# Substitutions in a nanobody designed against a Paramecium cyclin

Target, a cyclin from Paramecium: MQPINQLLLTIAKILEEILQETDPLSLQQASPFHTQRTPSISIENYIQRIAKYAHCNSVCFVFALIYLDKIQEMHQNVVLNSNCIHRFMIVSIMVAIKYYDDEYYKNEYYAKVGGLSLKEINQLEKEFLNMLNYELFIQKEVFEVYEERLKQYEVIEI

Starting nanobody, numbered sequentially along the chain: EVQLLESGGGEVQPGGSLRLSCAASGFTLSRKDMSWYRQAPGKQREWVSTIYFGGDTEYAESVKGRFTISRDNAKNTLYLQMSSLRAEDTAVYYCATSRNFLSEPGSPKGLNYWGQGTLVTVKP

A model of the two together, with the target as the first chain:
């Protein structure tokens, strides 16, 4: 596993590249994750805030990426763009923590970390789980492939 | 906007060779897993080959030893060098990629970006 700081930078770079591709598509999906305004905080700083305050195993950030890929694969009309990525990130990490970590906080705590109300994060958690058909288990072989891909991205930084 | 444009198709005799190109714009090709697929008339789309982000390559059993996938990062272009062509290779060839963090080769469900295709005809 990469050092946590390098992992977060790599994930932020990947997400920024995806958003450069998807933001011009212009179609706005109606979902609870999409907002009318792009948040002012950068993806990198948002992810770093989550890492600082969620107190979770770094593997949870890898699980979050896997869940986002599964959602887009299962729901081809869901496009990750600047209007939804922050809310997808905080919810995917919260779900990963609750499924895989021995200890975790209440949803109100993660809402504060993510800049959401309790009502908002509860709604987003429900929708996120429904999109995944509650299939949260990740095979070891799948996780290892994502880990290796993240290491390859690290080599190409800047 | 993301675009993929295939070229290089045409008619060829059995045993002949062709080189297909896929010019990419709107993203950096070398940062993606890039795939070739083909579709013969009346058949389902079939995976042909993938070149992964790290440079590793993979091929469908039916084309191993005859086809070579490659890319030119400076030209942002994917290639498929086809040799020892057979009648069963006749198909429209597509390049494809995904906006996911990781794509699974051999499964078109996760592929979001497709070209228009280029026709390869191997004469009987």
């Amino acid at each position: 596993m990469q050092p946590i700081n390098q992992l977060l930078l790599t994930i932020a770079k990947i997400l920024e590249e995806i958003l450069q591709e998807t933001d011009p598509l212009s179609l706005q999906q109606a979902s609870p994750f999409h907002t009318q305004r792009t948040p002012s905080i950068s993806i990198e700083n948002y992810i770093q805030r989550i890492a600082k305050y969620a107190h979770c195993n770094s593997v949870c950030f890898v699980f979050a990426l896997i869940y986002l890929d599964k959602i887009q694969e299962m729901h081809q009309n869901v496009v990750l763009n600047s209007n939804c990525i922050h809310r997808f990130m905080i919810v995917s990490i919260m779900v990963a923590i609750k499924y895989y970590d021995d200890e975790y906080y209440k949803n109100e705590y993660y809402a504060k970390v993510g800049g959401l109300s309790l009502k908002e994060i509860n709604q987003l958690e429900k929708e996120f789980l429904n999109m995944l058909n509650y299939e949260l288990f990740i095979q070891k072989e799948v996780f290892e492939v994502y880990e290796e891909r993240l290491k390859q991205y690290e080599v190409i930084e800047i | 906007e993301v675009q993929l444009l295939e070229s290089g198709g045409g008619e060829v005799q059995p045993g002949g060779s062709l080189r297909l190109s896929c010019a990419a714009s709107g993203f950096t090709l070398s940062r993606k897993d890039m795939s070739w697929y083909r579709q013969a008339p009346g058949k389902q789309r079939e995976w042909v080959s993938t070149i992964y982000f790290g440079g590793d390559t993979e091929y469908a059993e039916s084309v191993k030893g005859r086809f070579t996938i490659s890319r030119d990062n400076a030209k942002n272009t994917l290639y498929l060098q086809m040799s020892s062509l057979r009648a069963e290779d006749t198909a429209v060839y597509y390049c494809a990629t995904s906006r996911n963090f990781l794509s699974e080769p051999g499964s078109p469900k996760g592929l979001n970006y497709w070209g228009q295709g280029t026709l390869v005809t191997v004469k009987p």

Every structure and binding outcome here is computed, and none has been measured.

1. When Lys109Asn is introduced into the binder's CDR3, the predicted complex is about as tight as before, so lysine stays. Both residues hydrogen-bond to target Gln76 through their backbone, which probably explains why the side chain matters little.

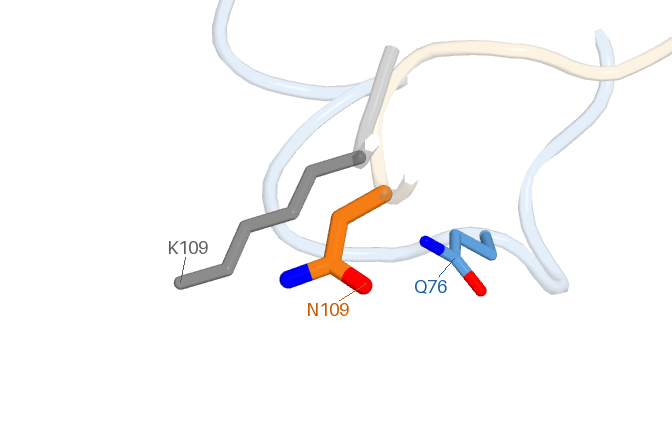
Lys109Asn beside target Gln76, with the old side chain in gray, the new one in orange and the target in blue. The close-ups each come from a single predicted structure, whose polar contacts are dashed; the text goes by what most predictions agree on, which may be fewer bonds.

2. With Phe53His in CDR2, the predicted affinity falls, and the substitution is dropped. Phenylalanine lies against target Arg149, Gln152, Tyr153 and Ile156, whereas histidine cannot be placed reliably. A smaller, more polar ring may suit this partly hydrophobic helical surface less well.

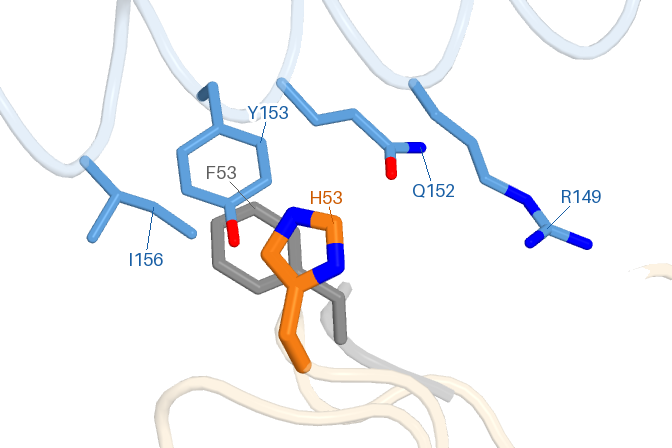
Phe53His with target Arg149, Gln152, Tyr153 and Ile156.

3. If Asn112His is introduced into CDR3, the prediction is improved binding, and this variant becomes the parent sequence. Asparagine has no consistent partner, but histidine hydrogen-bonds to the backbone of target Gln72. Binder Arg99 also gains hydrogen bonds to target Gln72 and the backbone of Gln76 and Val78, so the benefit may extend beyond the histidine itself.

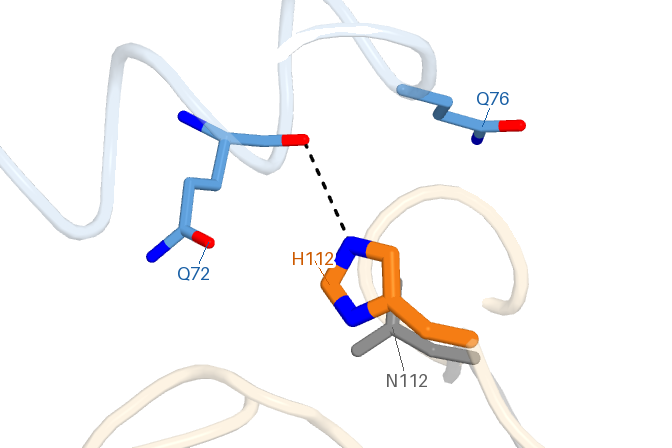
Asn112His with target Gln72 and Gln76.

4. Leu102Val, placed in CDR3 of the parent sequence, shifts predicted binding favorably and is carried forward. Valine keeps the backbone hydrogen bond to target Asp69 and the packing against Tyr146 and Arg149, but no longer reaches Val145. Binder Phe101 now meets target Tyr153 and binder His112 meets target Gln76, while binder Asn100 loses its hydrogen bond to target Gln72. The shorter side chain may let the loop seat better.

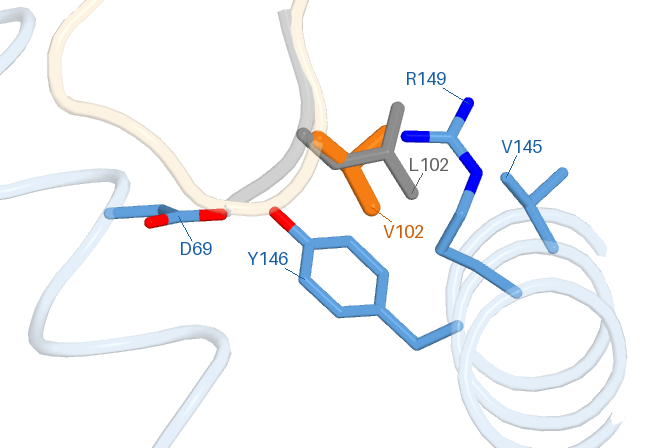
Leu102Val with target Asp69, Val145, Tyr146 and Arg149.

5. When Phe53Leu/Asn100Gly is introduced across CDR2 and CDR3, the modelled complex is about equally tight, and the pair is not kept. Leucine retains the phenylalanine's contacts except target Arg149, which binder Tyr52 picks up. Glycine only grazes target Asp69, where asparagine packed and bonded to the backbone, and binder Arg99, Phe101 and His112 also lose contacts. The substitutions could each be neutral or could offset one another.

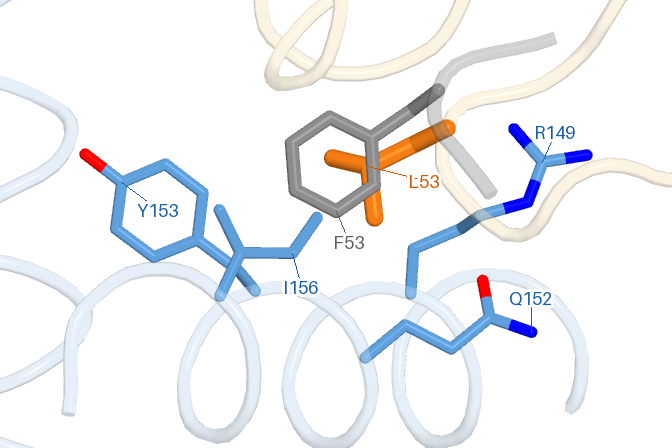
Phe53Leu with target Arg149, Gln152, Tyr153 and Ile156.

6. With Phe53Tyr, the computed affinity holds steady and the parent sequence stands. Tyrosine covers the same target residues as phenylalanine, namely Arg149, Gln152, Tyr153 and Ile156, and its hydroxyl appears to add little. A close approach of like charges, binder Glu104 and target Glu73, disappears without evident benefit.

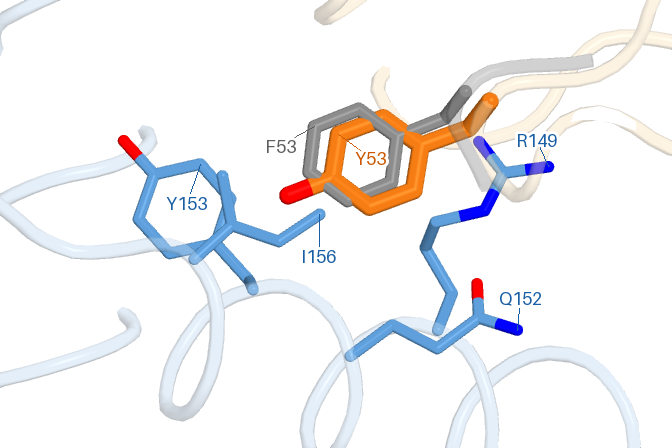
Phe53Tyr with target Arg149, Gln152, Tyr153 and Ile156.

7. If Arg31Trp is introduced into CDR1, the prediction is impaired binding, so arginine stays. Tryptophan still lies against target Glu17 and Tyr153, adding contact with Glu157 and a hydrogen bond from its own backbone to Tyr153. Binder Tyr113 also engages target Glu21 as binder Val2 leaves it. The salt bridge to target Glu17 is gone, however, suggesting that charge is worth more here than added surface.

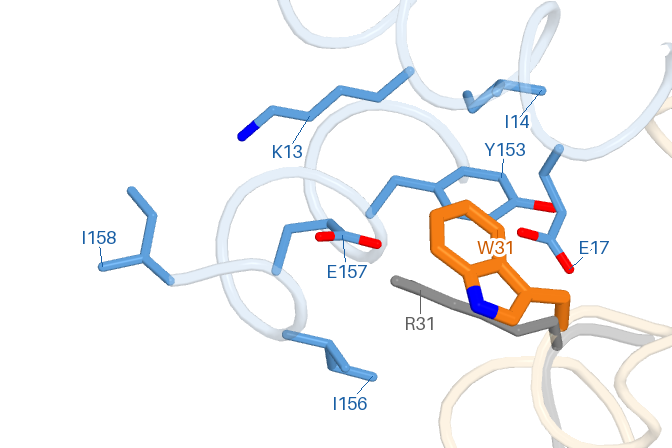
Arg31Trp with target residues including Glu17, Tyr153 and Glu157.

8. Gly110Ser, placed in CDR3, leaves predicted binding about where it was and is not retained. Glycine merely brushes target Glu73 and Gln76. Serine rests against Glu73, but binder His112 loses its packing against target Gln76, which may amount to an even trade.

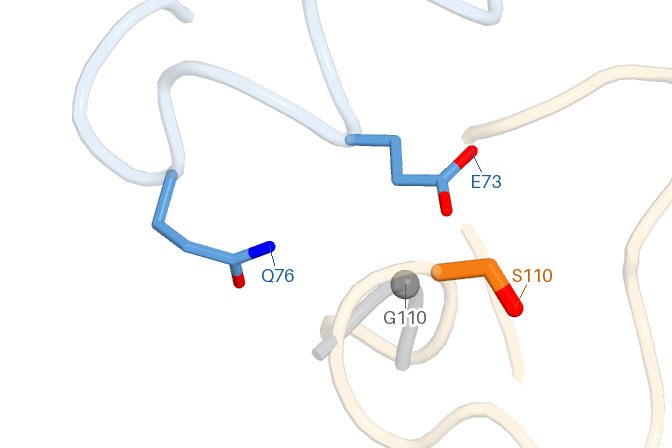
Gly110Ser with target Glu73 and Gln76.

9. When Arg99Lys is introduced into CDR3, the predicted complex is weaker, and arginine is kept. Lysine preserves the charge and the contact with target Thr22, but loses the hydrogen bonds to Gln72 and the backbone of Gln76 and Val78. Binder Asn100 regains its bond to target Gln72, apparently without making up the difference. Arginine's longer reach and branched array of donors probably matter in this setting.

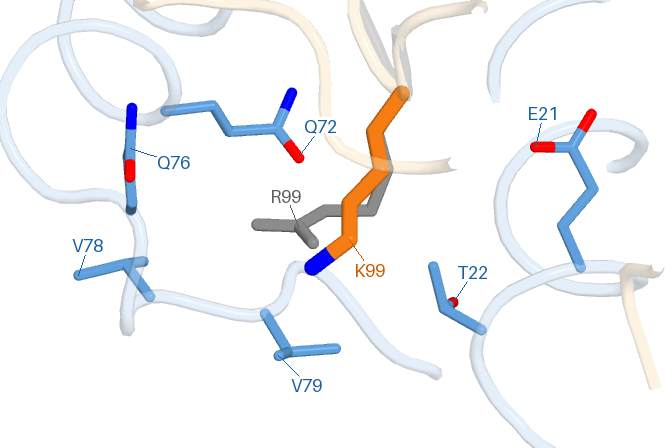
Arg99Lys with target residues including Thr22, Gln72, Gln76 and Val78.

10. With Asn100Ile, the predicted affinity is essentially unchanged, and the parent sequence stays as it is. Isoleucine gives up the hydrogen bond to the backbone of target Asp69, still packs against that residue, and adds contact with Gln72. The extra packing may balance the lost bond.

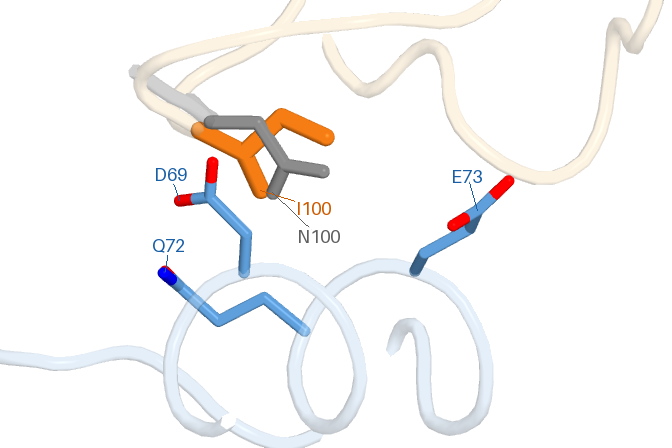
Asn100Ile with target Asp69, Gln72 and Glu73.

11. If Arg31Val/Asp33Tyr is introduced into CDR1, binding is expected to suffer, and neither substitution is kept. The salt bridges from binder Arg31 to target Glu17 and from binder Asp33 to target Arg149 both vanish. Valine touches target Glu17, Tyr153 and Ile158, while tyrosine finds no stable partner. Contacts shift elsewhere too, with binder Phe101 losing some and Tyr52 and Asp56 gaining others. Lost charge pairing is a likely cause, though the cost cannot be assigned to either position.

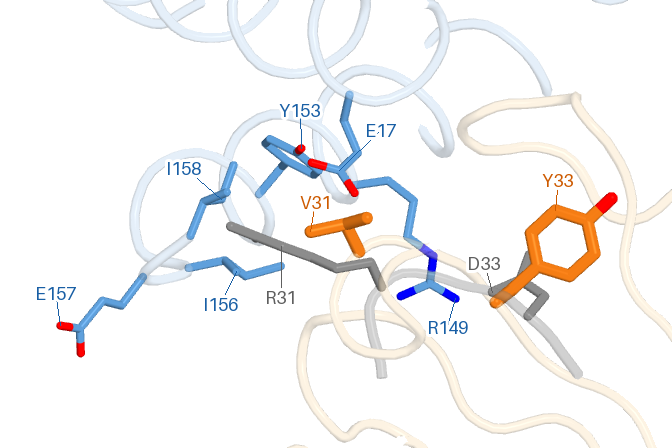
Arg31Val/Asp33Tyr with target residues including Glu17, Arg149, Tyr153 and Ile158.

12. Phe53Leu/Ser107Asn, placed in the parent sequence, shifts computed binding favorably, and both are carried forward. Leucine covers the same target residues as phenylalanine, while in CDR3 asparagine hydrogen-bonds to target Glu73, which serine scarcely reached. Binder Tyr113 gains packing and a hydrogen bond with target Glu21. Against that, binder Arg99 loses its bonds to target Gln72 and Gln76, and binder His112 loses contact with Gln76. Neither substitution is tested alone, so the credit belongs to the pair.

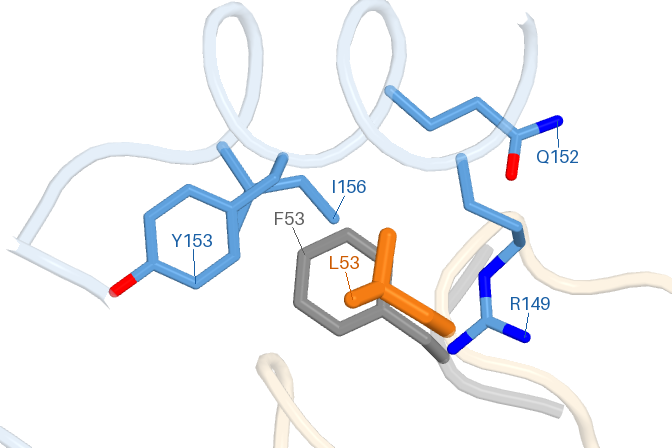
Phe53Leu with target Arg149, Gln152, Tyr153 and Ile156.

13. When Asn100Thr is introduced, the modelled complex is tighter, and this becomes the parent sequence. Threonine packs against target Asp69 without asparagine's hydrogen bond. The backbone of binder Leu111 now bonds to target Gln76, and binder Glu104 no longer sits close to target Glu73, although target Arg149 loses its packing with binder Leu53 and its bond to the Phe101 backbone. A small, branched polar residue may fit the loop better than glycine or isoleucine, but those were tried in an earlier parent, and the contacts do not settle the reason.

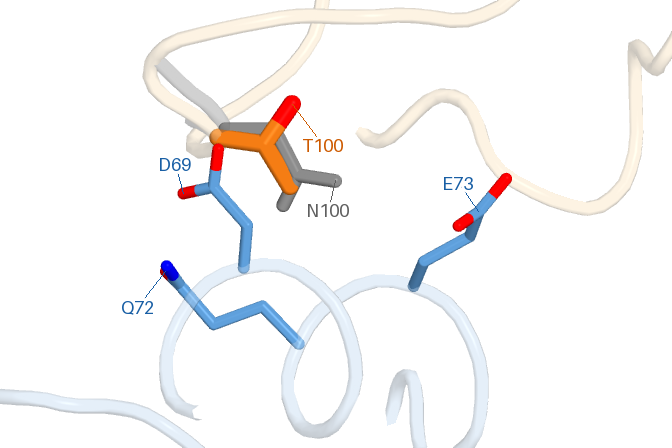
Asn100Thr with target Asp69, Gln72 and Glu73.

14. With His112Tyr, the predicted affinity falls, so histidine remains. Tyrosine lies against target Leu25, giving up histidine's packing and hydrogen bond at Gln72. Binder Leu111 and Tyr113 lose their bonds to target Gln76 and Glu21, respectively, though binder Arg99 gains bonds to the target backbone. Histidine seems to fit a site that asparagine fails to engage and for which tyrosine may be too large.

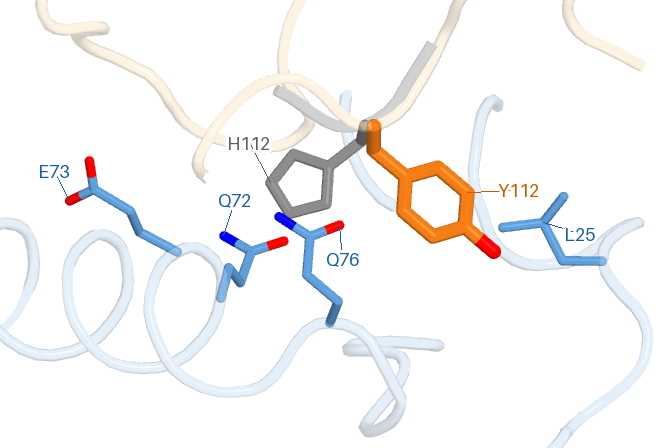
His112Tyr with target Leu25, Gln72, Glu73 and Gln76.

15. If Lys32Asn is introduced into CDR1, the prediction is a large loss of binding, and lysine stays. The salt bridge to target Glu21 disappears, and the short, neutral asparagine only skims Glu17 and Glu21. Binder Tyr113 also lets go of Glu21, and binder His112 loses its packing against target Gln72. New contacts from binder Gly54 and Arg99 do not compensate, suggesting that the lysine anchors this part of the interface.

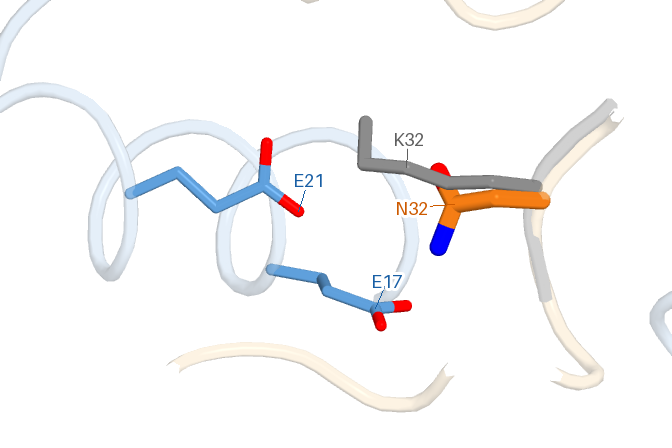
Lys32Asn with target Glu17 and Glu21.

The best design overall is variant 13, which carries Phe53Leu/Asn100Thr/Leu102Val/Ser107Asn/Asn112His. It is predicted to bind far better than the starting nanobody, and its interface is modelled with confidence.

Final sequence: EVQLLESGGGEVQPGGSLRLSCAASGFTLSRKDMSWYRQAPGKQREWVSTIYLGGDTEYAESVKGRFTISRDNAKNTLYLQMSSLRAEDTAVYYCATSRTFVSEPGNPKGLHYWGQGTLVTVKP

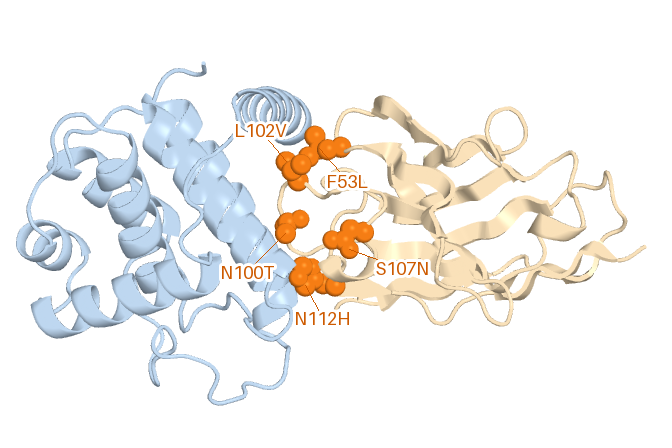
The whole final complex, with the target in pale blue, the binder in pale orange and the side chains that differ from the start as orange spheres.

The predictions favor a binder that matches this target's charges from CDR1, with Arg31 against target Glu17 and Glu157, Lys32 against target Glu21, and Asp33 against target Arg149. The evidence is strongest for Lys32, while Asp33 is never changed alone. Binder Val2, Phe27 and Tyr113 also gather around target Glu21.

The hydrophobic center is binder Phe101, never substituted here, which contacts target Ile14, Leu65, Tyr146, Arg149, Leu150 and Tyr153. Compact neighbors, Thr100 and Val102, are favored, and the backbone of binder residues 101 and 102 bonds to target Asp69. Binder position 53 appears to accept phenylalanine, tyrosine or leucine against target Gln152, Tyr153 and Ile156.

At the polar patch around target Gln72 and Gln76, the predictions favor binder His112, supported by backbone bonds from positions 109 and 111. Arginine is preferred to lysine at 99, and Asn107 is favored together with Leu53, although neither Arg99 nor Asn107 is among the final design's main contacts. The changes to avoid in the binder are neutralizing the CDR1 charges, placing histidine at 53, and replacing His112 with asparagine or tyrosine.